A nanobody against a cyanobacterial DUF6883 domain

The surface this nanobody covers is a set of strands bearing aromatic and aliphatic side chains, with polar loops alongside. It belongs to a DUF6883 domain-containing protein from Cyanophyceae, and the sequence shown may be just one domain of that protein.

Target: MTAIRQLATTNKAVEDNTNEYGTFYTIAGNLQGVNGQNLAVITVWLESKHDGSFRFITLKPKKD

Starting nanobody: QVQLVESGGGSVQPGESLRLSCQASGRLDFFLAMAWYRQAPGKQRELVARISIAGTIAYGDSAWGRFTISRDNTRNTVYLQMTSLNVEDTAVYYCNGLRARIGGRIGLVDYWGRGTQVTVSS

In silico complex, binder last:
Amino acid sequence: MTAIRQLATTNKAVEDNTNEYGTFYTIAGNLQGVNGQNLAVITVWLESKHDGSFRFITLKPKKD
Amino acid sequence: QVQLVESGGGSVQPGESLRLSCQASGRLDFFLAMAWYRQAPGKQRELVARISIAGTIAYGDSAWGRFTISRDNTRNTVYLQMTSLNVEDTAVYYCNGLRARIGGRIGLVDYWGRGTQVTVSS
């Protein structure tokens, strides 16, 4: 079902916090591993206070 | 499938105004930012204005306080209000949407519309 599949793969940015460098966002997603297994991750991004550009900062596993 | 469709371009005389619209096929809040770029003949594509999901706005050097970017999330539409147009504003104007890509390689992906022509001449 396309709607369910789209929701599972849609990566909405959630505003986390703001500091002197700009605004941080988290985006949940899935990475496909070497063996074809999906790894659930949280990615962290920064929107620069100066020019509004975005930069990837880091990721972390979402699993226990 | 992401689609961005620009409209509102046309021919105008110097000093006149135009409002460009960009309709997204999906929700605007799936984009980290929306922007307008332009490319005049013989010149490189340049940023006109960008608005982030948090509402932060940046303008390119060509803006003399004459252009305003805004968005309407209920209509999934981004606007560029242009006033006091002059001949140097003649260009193809492109809508741009920035999304995070997480599957495969992590990064940023730009989506582009096909552009709408703005011509300013007397």

On the target, the strands present Tyr25, Ile27, Leu31, Trp45, Phe54 and Phe56, along with the acidic Glu47, and a neighbouring loop carries Thr10 and Lys12. The nanobody reaches them with its three binding loops, CDR1, CDR2 and CDR3. Numbering runs sequentially along each chain and follows no antibody scheme.

Nothing here has been measured: both the structures and the effects on binding come from a model that predicts structure. Each step makes edits to the reference, meaning the leading design at that point, and is judged against it. Edited positions always belong to the nanobody.

Step 1 combines p.Ser52Tyr in CDR2 with p.Ile102Thr in CDR3. Ser52 hydrogen-bonds to target Glu47 and lies against Phe54, while Ile102 rests on target Ile27, Gly29 and Thr43. The variant comes out behind in the prediction, and the model cannot place it reliably. Tyrosine may crowd a small polar site and threonine offers less nonpolar surface, so either could be responsible.

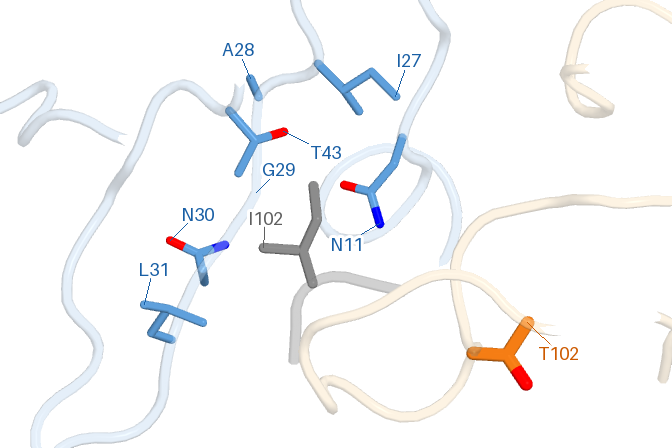
The p.Ile102Thr edit, overlaid on the reference pose near target Ile27, Gly29 and Thr43, with the old side chain gray, the new one orange and target residues blue. Only one of the repeated predictions is pictured each time, with dashes for its possible hydrogen bonds; the description keeps to bonds found in a majority of the models.

Step 2 makes p.Ser52Leu alone, replacing the hydroxyl that bonds to target Glu47 beside Phe54. The predicted effect is negative, with no dependable pose. Leucine is bulkier and cannot make that hydrogen bond, which suggests that the site suits a small polar side chain.

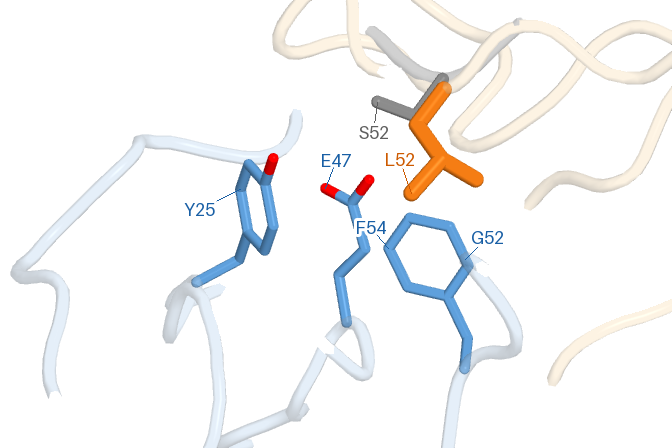
The p.Ser52Leu edit, overlaid on the reference pose near target Tyr25, Glu47 and Phe54.

Step 3 pairs p.Phe30Asn in CDR1 with p.Ala58Thr in CDR2. Phe30 leans on target Thr10 and Lys12, whereas Ala58 has no consistent partner. By the model, this variant is less likely to bind. Its placement is uncertain, so there are no new contacts to read and no way to divide the blame.

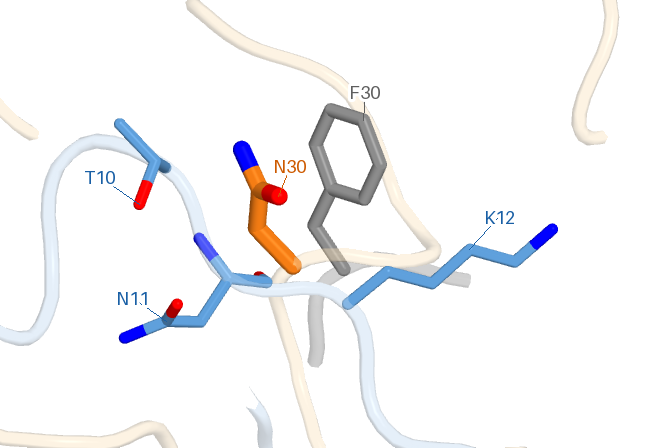
The p.Phe30Asn edit beside target Thr10, Asn11 and Lys12.

Step 4 is p.Phe30Asp, which removes the same ring from target Thr10 and Lys12. The prediction is essentially unchanged, and the reference stays. Asp30 only grazes target Thr9. The ring therefore seems dispensable in this design, although the contacts do not explain why losing it costs so little.

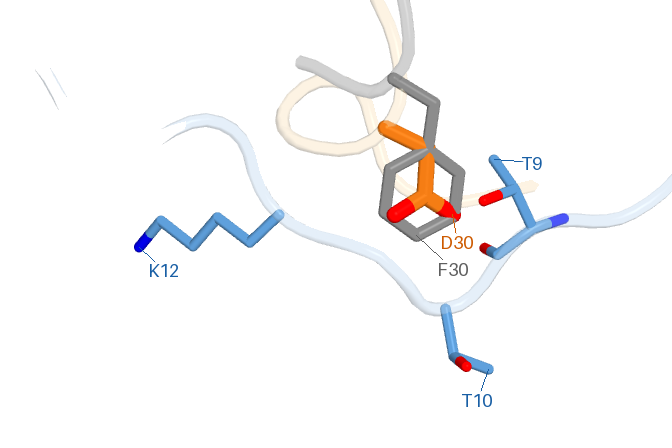
The p.Phe30Asp edit beside target Thr9, Thr10 and Lys12.

Step 5 brings together p.Asp29Gly in CDR1 and p.Gly107Pro in CDR3. Asp29 forms a salt bridge with target Lys12, and Gly107 brushes target Trp45. The modelled interaction gets weaker, and no trustworthy pose emerges. Losing the charge pair could matter, as could loosening one loop with glycine or constraining the other with proline.

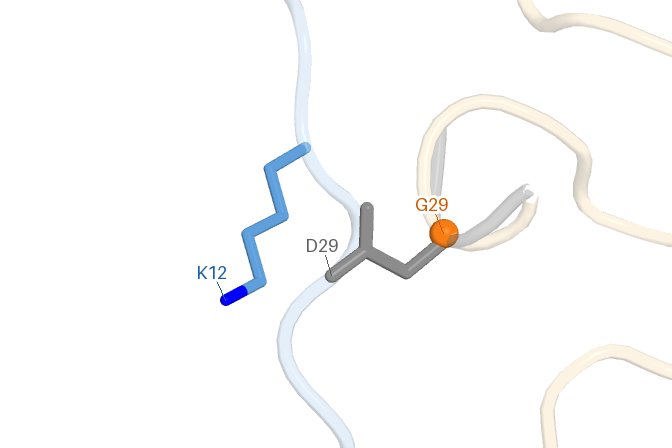
The p.Asp29Gly edit, overlaid on the reference pose near target Lys12.

Step 6 introduces p.Arg27Met in CDR1 and p.Gly103Asn in CDR3. Arg27 holds a positive charge near the equally positive target Lys12, and Gly103 lightly touches target Asn30. The variant comes out level in the prediction and is not kept. Met27 finds no regular partner, and Asn103 touches Asn30 just as lightly. Both side chains probably lie at the margin of the interface.

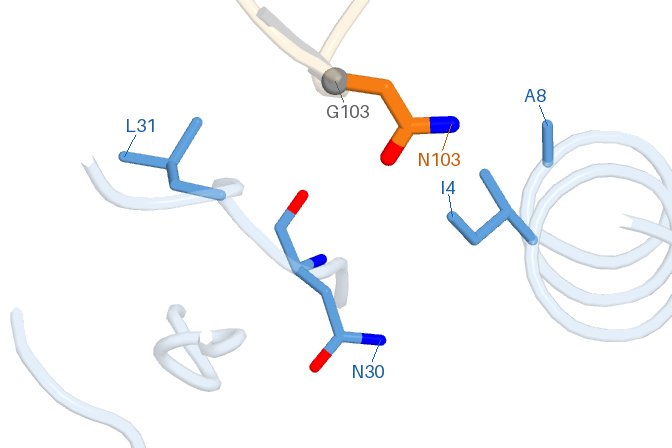
The p.Gly103Asn edit near target Ala8, Asn30 and Leu31.

Step 7 makes p.Ala54Pro in CDR2, where the alanine sits against target Tyr25. The result is expected to be a weaker binder, and its pose is unresolved. Proline restricts the backbone and has no amide hydrogen, so it may disturb the way this loop meets the tyrosine.

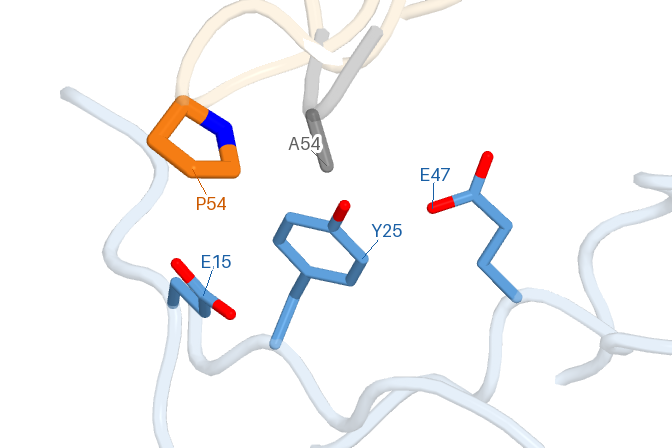
The p.Ala54Pro edit near target Glu15, Tyr25 and Glu47.

Step 8 changes two CDR3 residues, with p.Ala100Phe and p.Ile106Phe. Ala100 lies on target Trp45, and Ile106 nestles among target Leu31, Trp45 and Phe56. The pair comes out behind in the prediction, without a convincing arrangement on the target. The patch is hydrophobic, but two added rings may be more than it can accommodate.

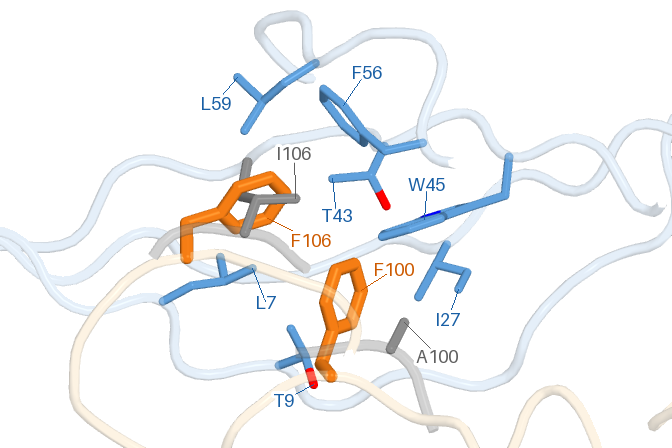
The p.Ala100Phe and p.Ile106Phe edits near target Ile27, Thr43, Trp45 and Phe56.

Step 9 applies p.Ser52His and p.Thr56Leu in CDR2. Ser52 bonds to target Glu47 beside Phe54, and Thr56 skims that same glutamate. The predicted effect is negative, and the pose is again unreliable. Histidine can form hydrogen bonds, so the size shared by all the replacements for Ser52 may be the problem, though Leu56 could also contribute.

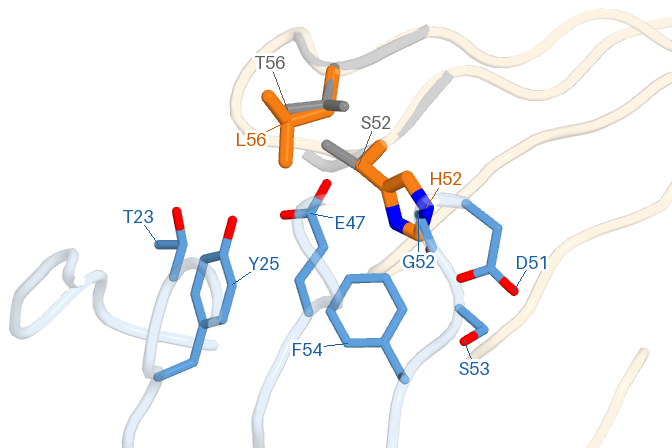
The p.Ser52His and p.Thr56Leu edits, overlaid on the reference pose near target Tyr25, Glu47 and Phe54.

Step 10 uses p.Arg27Tyr alone to replace the positive charge near target Lys12. By the model, the variant is about as likely to bind as the reference, which remains in place. Tyr27 makes no lasting contact. Together with the methionine result, this suggests that any repulsion from Arg27 is minor.

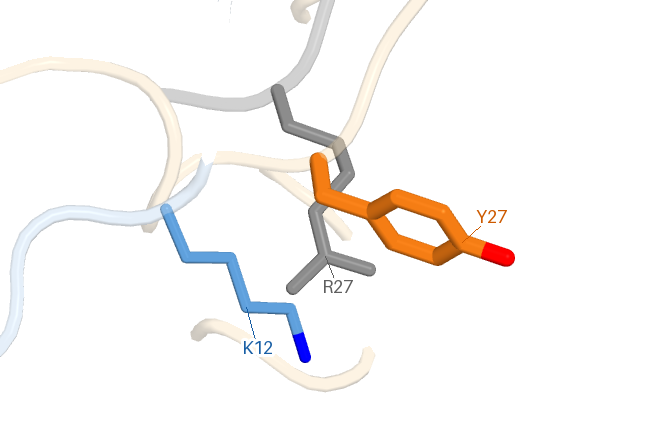
The p.Arg27Tyr edit near target Lys12.

Step 11 combines p.Ala58Ile in CDR2 with p.Arg101Glu in CDR3. Neither original residue contacts the target consistently. The variant comes out ahead in the prediction and becomes the reference, with both edits carried forward. Ile58 brushes target Asp51 and Gly52, and Glu101 rests against target Ala8.

Unedited nanobody residues also gain contacts: Asp29 forms a backbone-to-backbone hydrogen bond with target Ala13, Leu32 reaches target Tyr25, and Arg50 bonds to the backbone of target Gly52. The whole nanobody may be seated better, but neither edit can take sole credit.

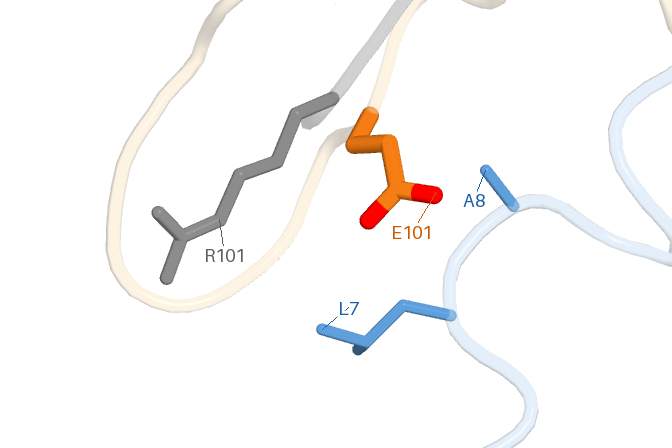
The p.Arg101Glu edit beside target Leu7 and Ala8.

Step 12 makes p.Ile53Leu in CDR2 and p.Arg99Leu in CDR3. Ile53 lies against target Ala13 and Tyr25, while Arg99 has no regular partner. The modelled interaction gets stronger, and this design takes over as the reference. Leu53 keeps the same neighbours, and Leu99 shows no persistent contact here, although later models place it against target Thr10. A better fit or the loss of a positive charge could help, but the contacts do not settle it.

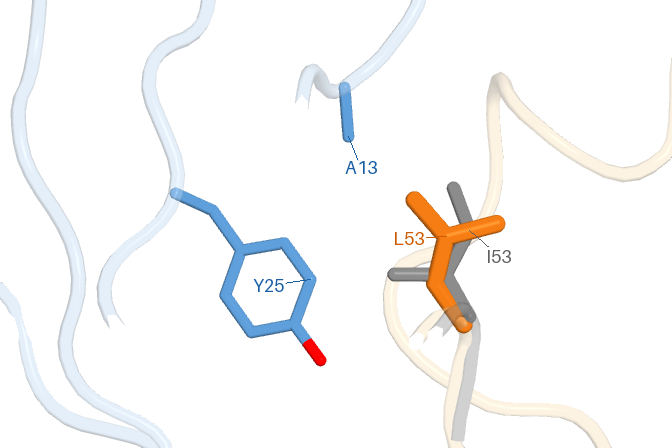
The p.Ile53Leu edit beside target Ala13 and Tyr25.

Step 13 tries p.Phe30Ile with p.Leu53Tyr. Phe30 now spans target Thr10, Asn11 and Lys12, and Leu53 meets target Ala13 and Tyr25. This variant is less likely to bind, by the model. Ile30 retains only Thr10, Tyr53 keeps both neighbours, and nanobody Arg27 is no longer close to Lys12. Reduced coverage of the target loop might matter, but aspartate was tolerated at position 30 earlier, so the larger residue at 53 is also a suspect.

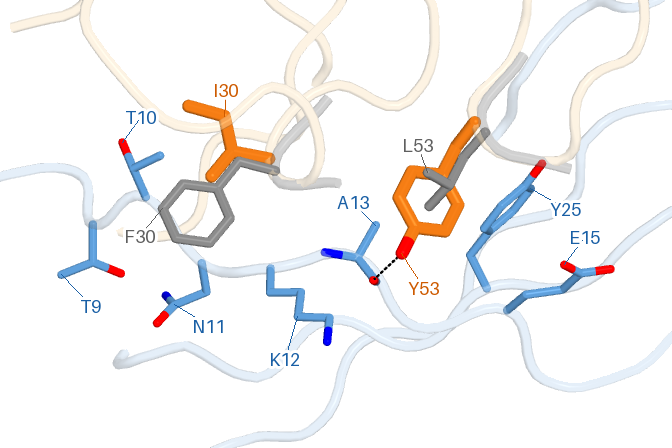
The p.Phe30Ile and p.Leu53Tyr edits near target Thr10, Asn11, Lys12, Ala13 and Tyr25.

Step 14 shortens two side chains, through p.Ala54Gly and p.Glu101Asp. Ala54 presses against target Tyr25 and hydrogen-bonds to it through the nanobody backbone. Glu101 touches target Ala8 and, in this reference, forms a salt bridge with target Arg5. The predicted effect is negative.

Gly54 keeps the hydrogen bond but loses the nonpolar contact, and Asp101 stays paired with Arg5 but leaves Ala8. Nearby, nanobody Ile102 loses target Ile27, and Gly103 loses a backbone hydrogen bond with target Gln32. The missing methyl group or a CDR3 shifted by the shorter acid could each account for the result.

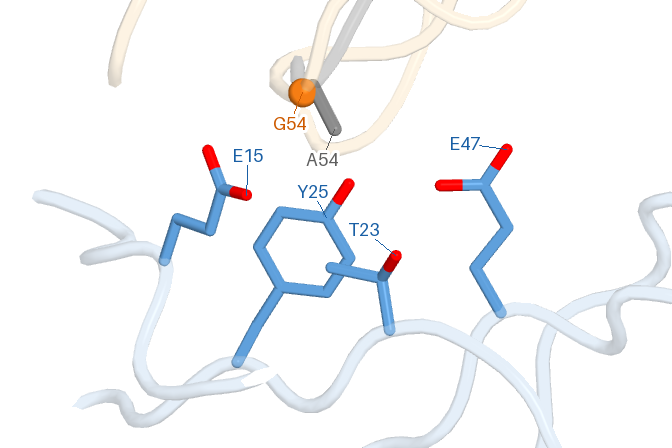
The p.Ala54Gly edit near target Glu15, Thr23, Tyr25 and Glu47.

Step 15 is p.Ala100Leu, at the small residue lying on target Trp45. The variant is expected to be a weaker binder. Leu100 reaches target Ile27 as well as Trp45, but contacts shift elsewhere. Nanobody Asp29 trades its backbone bond to target Ala13 for a salt bridge with Lys12, while Phe30 loses target Asn11 and Leu32 loses target Tyr25. Nanobody Ala54 and Ile102 pick up target Thr23 and Asn30, respectively. The extra bulk probably nudges the nanobody out of position, which would also fit the earlier phenylalanine result.

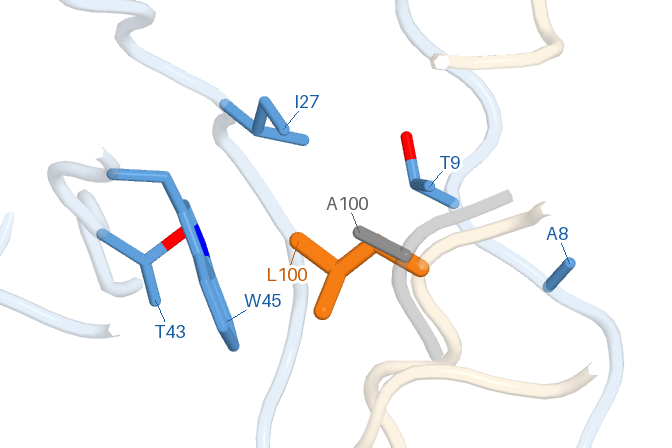
The p.Ala100Leu edit near target Ile27, Thr43 and Trp45.

Step 16 makes p.Gly107Ile, where the glycine only skims target Trp45. By the model, the variant is more likely to bind, and it becomes the reference. Ile107 still makes just glancing contact with Trp45, but its neighbour Ile106 gains target Thr43, and nanobody Arg27 is no longer near target Lys12. The benefit may be indirect: isoleucine favors an extended backbone and could steady CDR3 without the strict geometry that proline imposes.

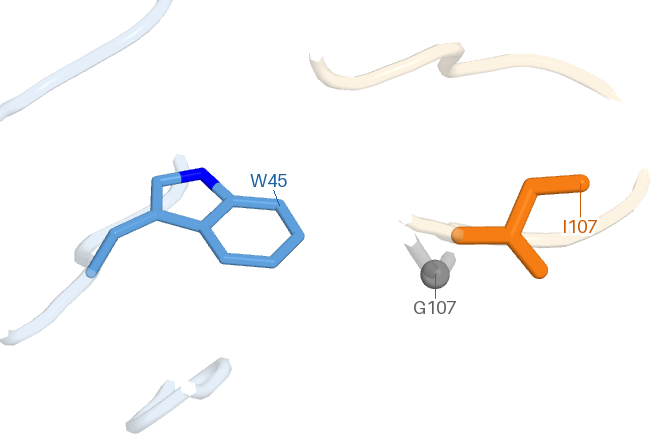
The p.Gly107Ile edit beside target Trp45.

Step 17 pairs p.Phe30Leu with p.Leu108Arg in CDR3. Phe30 covers target Thr10, Asn11 and Lys12, and Leu108 lies across target Trp45 and Phe54. The variant comes out far behind in the prediction, with no credible pose. Putting a charge into a snug hydrophobic contact is a plausible cause, though the edit at position 30 cannot be cleared.

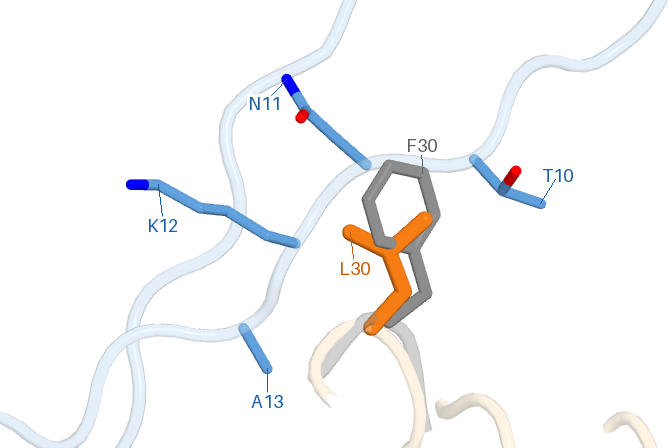
The p.Phe30Leu edit, overlaid on the reference pose near target Thr10, Asn11, Lys12 and Ala13.

Step 18 introduces p.Asp29Tyr and, in CDR3, p.Gly104Asn. Asp29 shares a backbone hydrogen bond with target Ala13, and Gly104 lightly touches target Leu31 and Gln32. The modelled interaction gets much weaker. The nanobody adopts a different pose, with Tyr29 against target Thr58 and Asn104 lacking a stable partner. Either the new ring or the loss of glycine's flexibility may disfavor the previous arrangement.

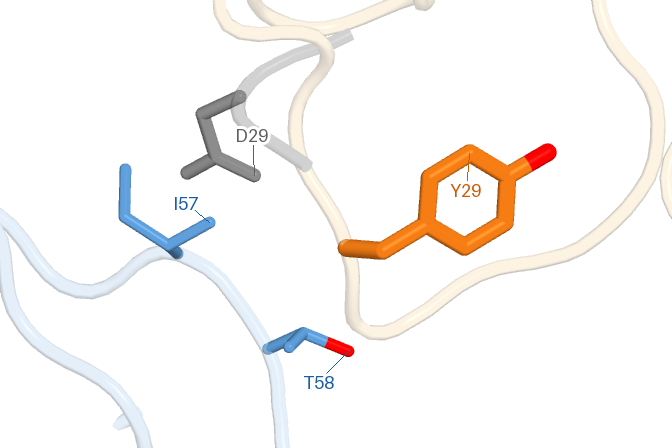
The p.Asp29Tyr edit near target Ile57 and Thr58, with the two nanobodies superimposed.

Step 19 makes p.Leu99Glu and p.Ile107Lys in CDR3. Leu99 rests on target Thr10, and Ile107 grazes target Trp45. The predicted effect is strongly negative, and the model settles on no reliable placement. Both edits put charges where nonpolar side chains were, which may disrupt the loop or its fit to the target, but their effects cannot be separated.

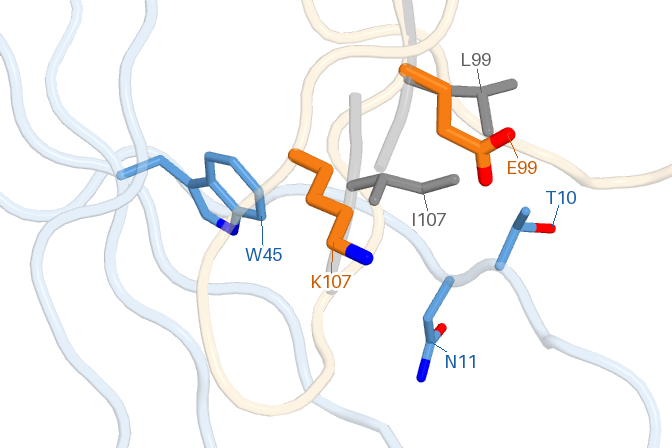
The p.Leu99Glu and p.Ile107Lys edits, overlaid on the reference pose near target Thr10, Asn11 and Trp45.

The best design overall is the one from step 16, carrying p.Ile53Leu, p.Ala58Ile, p.Arg99Leu, p.Arg101Glu and p.Gly107Ile. It comes out far ahead of the starting nanobody in the prediction, and its interface is modelled with confidence.

Final nanobody: QVQLVESGGGSVQPGESLRLSCQASGRLDFFLAMAWYRQAPGKQRELVARISLAGTIIYGDSAWGRFTISRDNTRNTVYLQMTSLNVEDTAVYYCNGLLAEIGGRIILVDYWGRGTQVTVSS

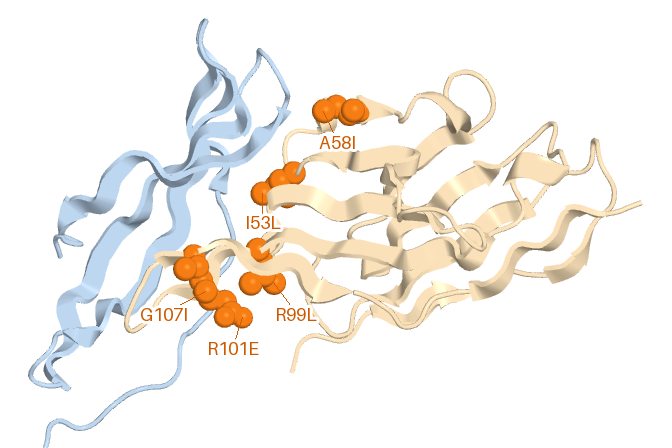
The final complex, with the target pale blue, the nanobody pale orange and side chains that differ from the start shown as orange spheres.

Against this target, the predictions favor closely fitted nonpolar side chains over the strands. Nanobody Leu32, Ala33, Leu98, Ala100, Ile106 and Leu108 cover the patch around target Trp45 and Phe54, while Ile102 lies over target Ile27, Gly29 and Thr43. Position 100 does best small, and Leu99 and Ile107 suit the same loop. The backbone of CDR3 adds hydrogen bonds to target Thr9 and Gln32, and Glu101 is the favored residue near target Arg5 and Ala8.

In CDR2, the predictions favor small, polar Ser52 bonded to target Glu47, with Arg50 supplying a salt bridge to the same glutamate. Leu53 and Ala54 fit against target Tyr25, and Ile58 is retained at the edge. In CDR1, Asp29 and Phe30 hold the target loop from Thr10 to Ala13, although the case for the ring is mixed and position 27 appears permissive.

The clearest things to avoid, each tested alone, are leucine at nanobody position 52, proline at 54 and leucine at 100. Paired edits also argue, less firmly, against replacing Asp29, adding rings at 100 and 106, or putting charges at 99, 107 and 108. In these models, making more contacts does not help if it disturbs the fit of the other loops.